Student: The target is the anaerobic ribonucleoside-triphosphate reductase activating protein from Pseudomonadota.

Target sequence: MKDVFIPIEPEVKDKPAEELLVGGVTRMTTIDFPDCLSAVVFIKGCPWKCVYCQNEDLQSREMNEGDGYVSWEYIDHFLDRRKGLIDGVVFSGGEPCVDPALPDAIKRVKEKGYKIGLHTGGMYPRRLRAILPYLDWVGLDIKAPLSDEAAYEKVVRRKGAAAKVRSSLEMLLEAGVSIETRTTVHPEYHTEEQILQLARELSDAGIETYALQIYRQPRGLPEEHLLERVGSDYPHEETLKTLESLFKKFIYRRS

Starting nanobody: EVQLVESGGGVVQPGGSLRLSCAASGFTNEIYIRYWYRQAAGIERELIASIFNDDVTMYVDSVKGRFTISRDNSENTMYLQMNSLRAEDTGLYYCTALEEFTSGSGFVKLIIYWGQGTLVTVSS

The predicted pose of the binder on its target:
């Protein structure tokens, strides 16, 4: 594949872990890092405004009086006390790579002996490259066919997203990091043909693990922010069989 | 109602000592961390000392060896013992408390509460 020009991203100066903007922590989970008992750190901020965002309350980097947050000191102390009880830490939230304190935070958690997981939309390839040596596993969100900038823009409501995600995907594959690609789908935004298109793109790129996730209405949002519930006839069984055949590991998540 | 009330501030000469107190009331959940902050005129608040619910303490370099944070659970009070005071220690000193909230899903957030501050002046 001939390379597309990738613009140089503006640099943001790295910050110490004490400045990490955390909206919350899940202290223990079995589902956010495969085969790894882990905690999840939910970082505030996301440049996208996805039509079905499950974490809208994490999109802003503003801290208002009375809002809950989690200080770095809580995380540092908590992880010292959990050595031997959990195995990993996942950085998730909005988009973790938005936070200039993420590299230092990851390094400090890794130095404590934890495996490092990352949930990311892949929108900051240069920032991802900086933390890549510390990552043990990545959950990469694929929102639409990677060759289709218009389909991507329709979902994330920002231009140029697909190109950034392609760059991030190529980087992760070249590094050989353990990766799960995943798509949350809704019939208003993803035809079954588009699902198959993006899956073939991922399979052709060498992705071995793919998860298809059916949209669920997030709790605590106004009705005007909710998409309609997805019926049992989407996607059709034939699409699921094709997806299963394309990947060494296919995961299907329906509420 | 949650309240944090500082006391013990005052005027002291360089090399002197002060002991600040912070009385806490009205919390319904565990206070996981308590902090002392200070703020000199025209400068942003600075974290200077922390104490956790297991009595682990942390200090910034500028106060290490001179300041000691402690607490007394029977009185629900936190203290800052300040020794060898310097002119640059002058400022408004705030206590804080981070109350831990856990949802049914195990998702944790902290809510931070601030006292009104107590003034420390170190002058010759």

Tutor: Every structure and effect on binding here is a computed prediction, not a measurement.

Student: Numbering sequentially along each chain, would the nanobody with Y32N and I33L bind better or worse than the starting sequence?

Tutor: Far worse, by prediction. In CDR1, Y32 and I33 both rest against the target's helix at Y74, and Y32 also touches and hydrogen-bonds to target H77. The variant cannot be placed reliably. Losing the aromatic ring may matter, but the swaps are not separated.

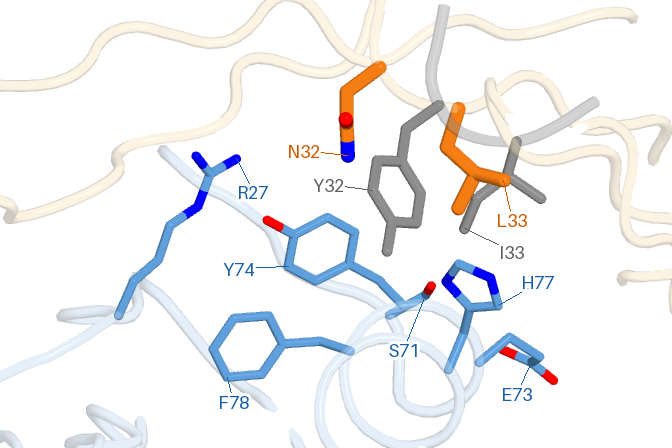
Y32N and I33L near target Y74 and H77, with old side chains gray, new ones orange and target residues blue. Throughout, dashed lines are the polar contacts of just the one model drawn; the text counts only contacts that most of the models share.

Student: Tell me plainly whether N53D with F107R helps or harms binding.

Tutor: It harms predicted binding badly. N53 in CDR2 has no consistent partner, while F107 in CDR3 lies against the target's strand residues G24 and F42. No dependable pose emerges, possibly because charged arginine suits that nonpolar patch poorly, though N53D could contribute.

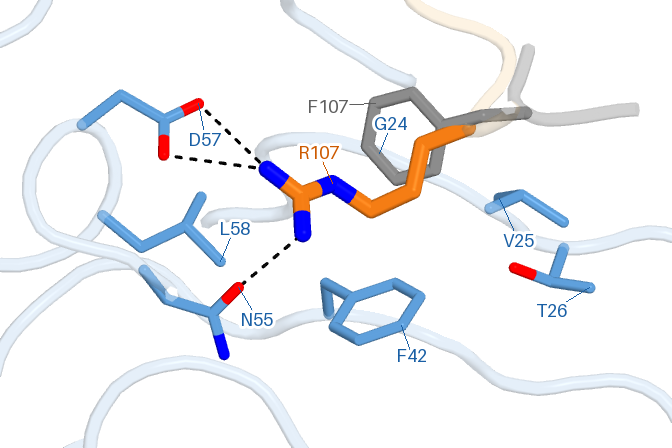
F107R beside target G24, V25, T26 and F42.

Student: With E30I and L98E, is binding tightened or loosened?

Tutor: Greatly loosened, by the look of the prediction. Binder E30 makes no lasting contact, and L98 in CDR3 only grazes target Y69 and S71. The variant's placement is uncertain, and these sparse contacts don't explain the drop.

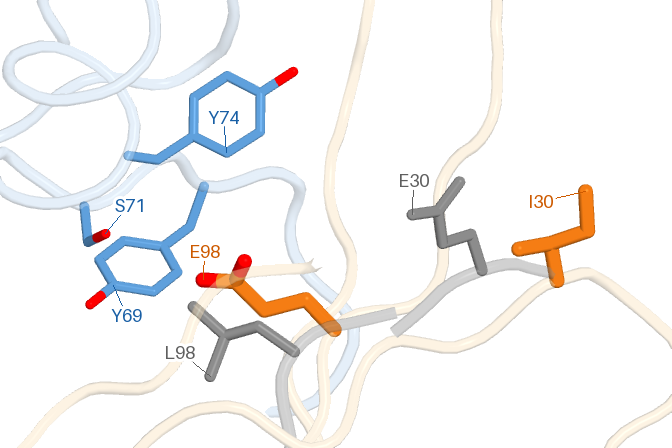
L98E and E30I, shown with target Y69, S71 and Y74.

Student: Would F52H bind better or worse than the parent sequence?

Tutor: Far worse in the model, with no trustworthy pose. F52 in CDR2 leans on E73 and H77 of the target helix. Histidine keeps a ring but is smaller and more polar, so it probably covers that surface less well.

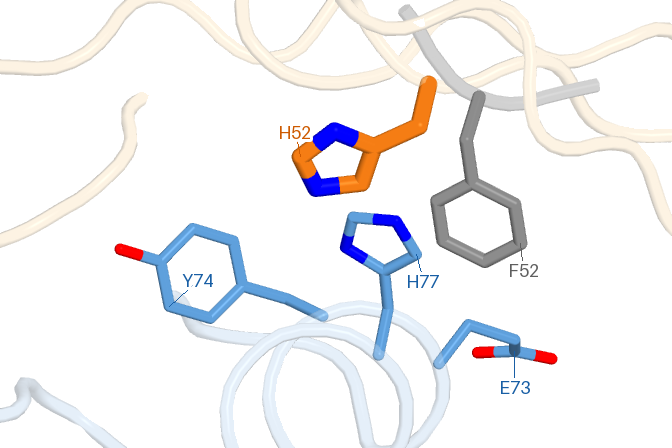
F52H next to target E73, Y74 and H77.

Student: Does T102E help or harm?

Tutor: Neither, really, as predicted. T102 in CDR3 just brushes target R27, and glutamate forms a salt bridge there. Binder E100 already pairs with that arginine, so another acid may add little. The starting design remains the parent sequence.

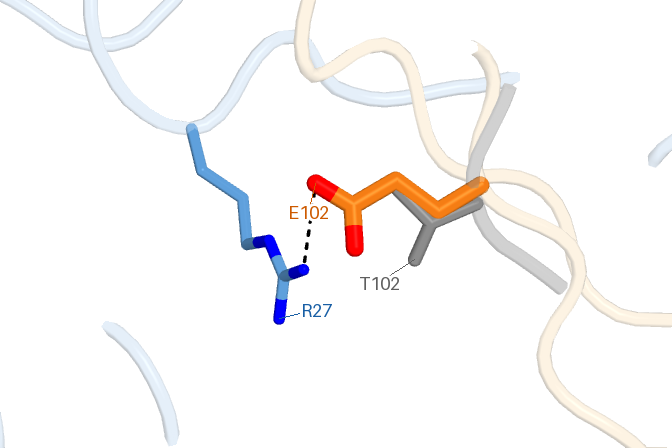
T102E beside target R27.

Student: With D54T, is binding tightened or loosened?

Tutor: Loosened sharply, the prediction says. D54 in CDR2 hydrogen-bonds to target H77 and forms a salt bridge with target R81. Threonine lacks the negative charge, which may be why the variant finds no convincing position.

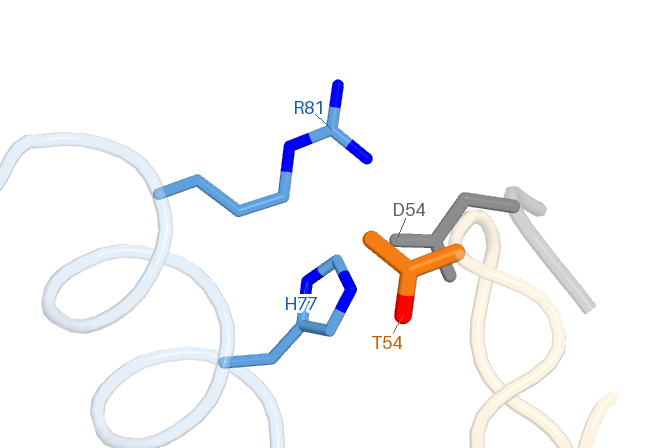
D54T laid onto the earlier design's pose, with target H77 and R81.

Student: Would L98E with L110F bind better or worse?

Tutor: Better, by prediction, and this becomes the parent sequence. Binder F110 keeps the backbone hydrogen bond to target Y69 and the contact with Y74, while its larger side chain also reaches V70. Binder E98 still only skims the target. Elsewhere, binder Y35 and L47 settle against target E73 and binder V108 against target V25, though binder Y32 loses its contacts. The added packing may explain the gain, but neither swap is isolated. L98E is evidently tolerable here, unlike in its pairing with E30I.

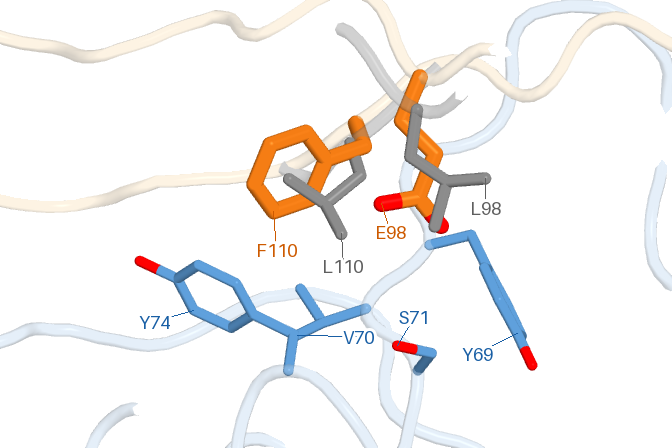
L110F and L98E near target Y69, V70, S71 and Y74.

Student: Do V108F and F110V together help or harm?

Tutor: They harm modelled binding severely, leaving the pose unresolved. Binder V108 and F110 pair backbone to backbone with target V25 and Y69, respectively. A bulky ring at 108 could crowd that pairing, while a short valine at 110 could lose packing against target V70 and Y74.

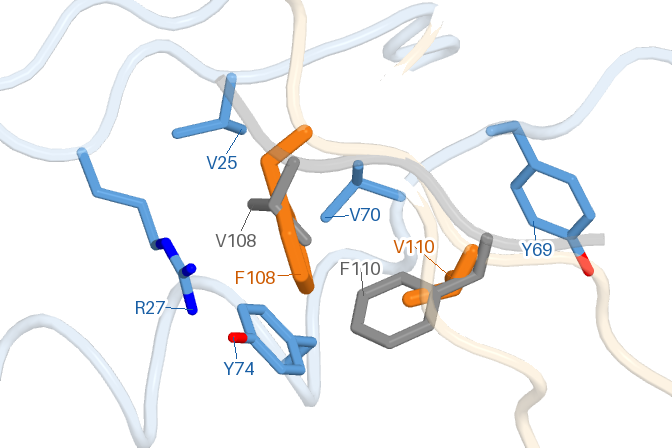
V108F and F110V among target V25, R27, Y69, V70 and Y74.

Student: With F107L, is binding tightened or loosened?

Tutor: Tightened, going by the prediction, so the swap is carried forward. Leucine keeps the contacts with target G24 and F42 and adds V25. Binder Y32 regains its hold on the helix, although binder G106 loses a backbone hydrogen bond to target R27 and binder V108 its packing with V25. The patch seems to want a hydrophobic group that need not be aromatic.

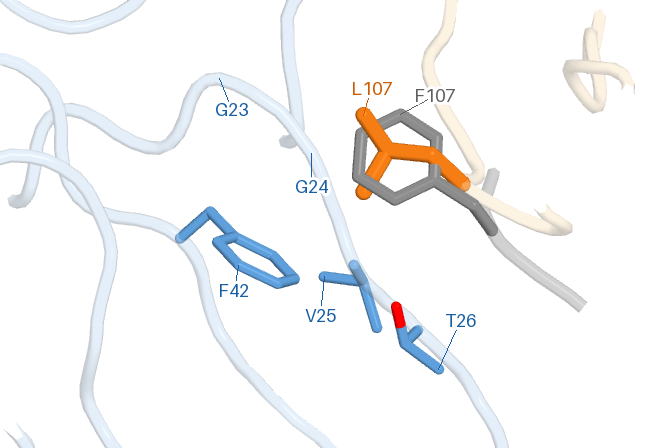
F107L against target G24, V25 and F42.

Student: Would D54Y bind better or worse than that parent sequence?

Tutor: Far worse, as computed, and without a reliable pose. Tyrosine can hydrogen-bond, but it is bulky and neutral, so it cannot replace the salt bridge to target R81. As with threonine, the missing charge is a likely cause.

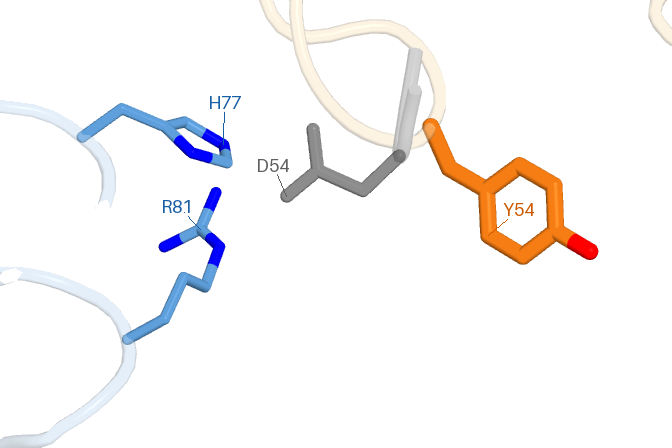
D54Y laid onto the earlier design's pose, beside target H77 and R81.

Student: Tell me whether M58K with F110L helps or harms.

Tutor: It does large harm to predicted binding. In CDR2, M58 has no regular partner, whereas lysine forms a salt bridge with target D76. Leucine at 110 keeps the phenylalanine's partners, and binder V108 and K109 pick up contacts. Binder Y32 lets go of target Y74 and H77, but that also happens in the favorable L98E and L110F round, so the contacts don't account for this result.

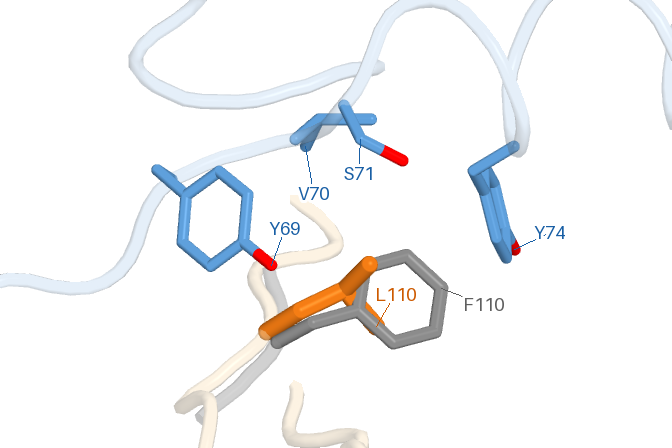
F110L with target Y69, V70, S71 and Y74.

Student: With F110L and I111R, is binding tightened or loosened?

Tutor: Tightened, by the look of the model, and both swaps enter the parent sequence. Binder L110 keeps its backbone bond and nestles against target Y69 as well as V70 and Y74. At 111, isoleucine's contact with target G66 gives way to arginine's glancing touch on Y69. Binder E100 gains packing and a hydrogen bond with target Y74. CDR3 may be seated better overall, but neither swap alone earns the credit.

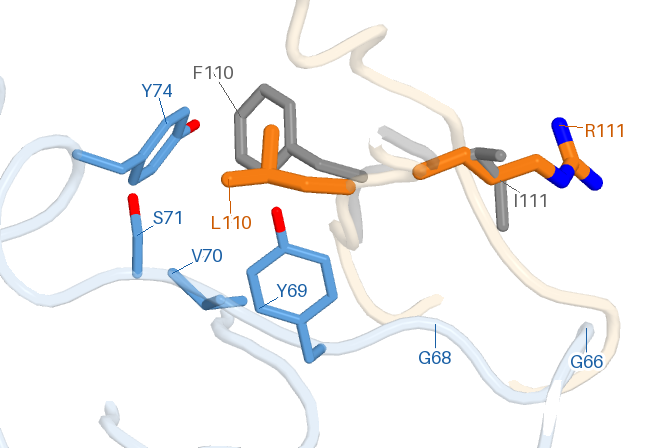
F110L and I111R near target G66, Y69, V70 and Y74.

Student: Would D54S with L110V bind better or worse?

Tutor: Far worse, by prediction, with no clear placement. Serine gives up the charge facing target R81, and valine has less reach toward target Y69, V70 and Y74. Either could be responsible, and both echo earlier unfavorable rounds.

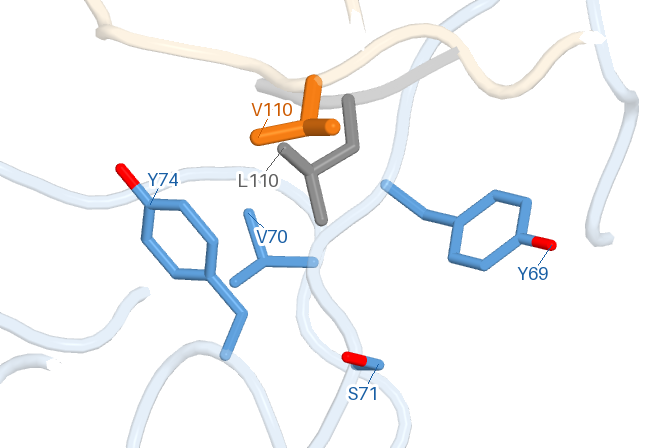
L110V beside target Y69, V70, S71 and Y74.

Student: Do M58K and I112K help or harm?

Tutor: They help predicted binding, and both are kept. Binder K58 forms a salt bridge with target D76, while K112 lies against target Y69 as isoleucine does, presumably using its hydrocarbon stretch. The charge pair is an appealing explanation, but it also appears in the much poorer M58K and F110L variant, so it guarantees nothing.

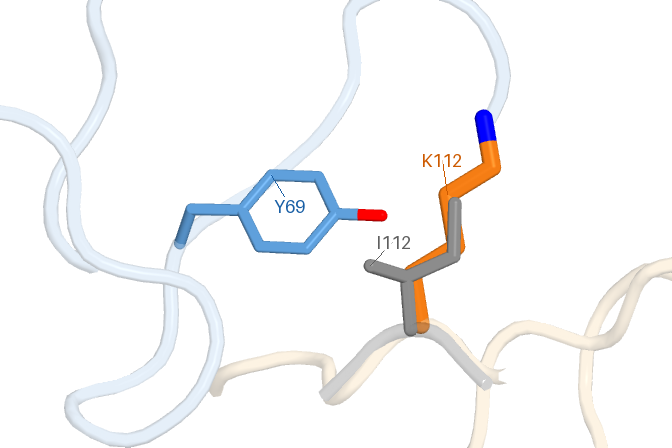
I112K next to target Y69.

Student: With F52L, is binding tightened or loosened?

Tutor: Loosened a great deal in the model. Leucine still meets target H77 but no longer E73. Binder Y35 also loses its packing with E73, and binder V56 with H77. Together with F52H, this suggests the site wants a broad, nonpolar ring.

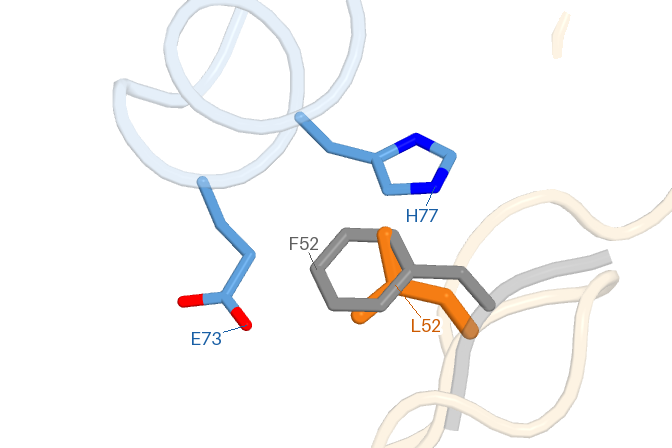
F52L with target E73 and H77.

Student: Would I33W bind better or worse than the parent sequence?

Tutor: Far worse, as predicted. Tryptophan keeps target E73 and Y74 and reaches H77 too, but binder Y32 loses its packing with H77, and binder Y35 and F52 lose theirs with E73. The large ring appears to displace its neighbors.

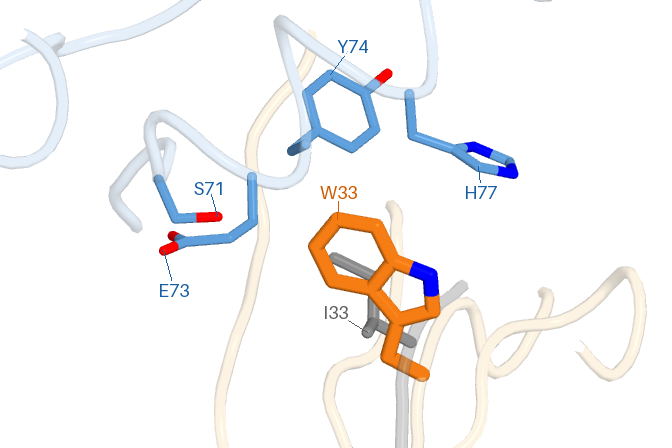
I33W among target S71, E73, Y74 and H77.

Student: Which sequence ranks highest overall?

Tutor: The one carrying M58K, L98E, F107L, I111R and I112K, with position 110 back at leucine. It is predicted to bind far better than the start, and its interface is modelled with confidence.

Its sequence: EVQLVESGGGVVQPGGSLRLSCAASGFTNEIYIRYWYRQAAGIERELIASIFNDDVTKYVDSVKGRFTISRDNSENTMYLQMNSLRAEDTGLYYCTAEEEFTSGSGLVKLRKYWGQGTLVTVSS

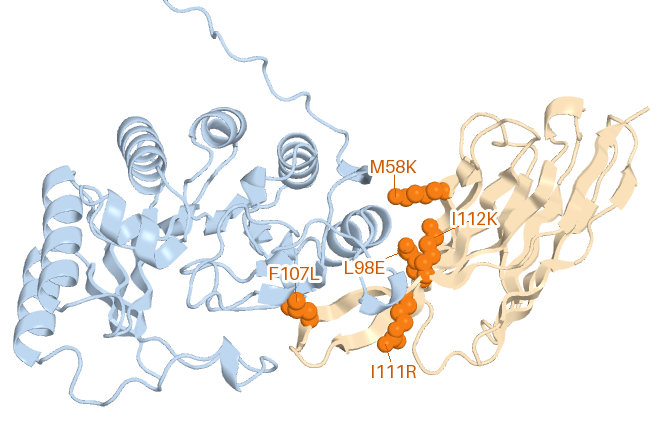
The whole final complex, with the target pale blue, the binder pale orange and side chains that differ from the start as orange spheres.

Student: What does this target want from a binder?

Tutor: Along the target helix from E73 to R81, the predictions favor binder Y32 and a moderately sized I33, a phenylalanine at 52, and aspartate at 54 facing target H77 and R81. Binder K58 can pair with target D76, though its benefit is not isolated.

In CDR3, they favor leucine at 107 against target G24 and F42, and backbone pairing from binder 108 and 110 to target V25 and Y69. Valine suits 108, while 110 takes leucine or phenylalanine depending on the accompanying swaps. In the best design, binder E100 engages target R27 and Y74, and binder E98 hydrogen-bonds to target Y69 and S71.

The clearest things to avoid are neutral replacements at 54, histidine or leucine at 52, and tryptophan at 33. Paired swaps also cast doubt on asparagine at 32, arginine at 107, phenylalanine at 108 and valine at 110. An extra contact alone does not ensure better predicted binding, so judge each swap by what its neighbors keep as well.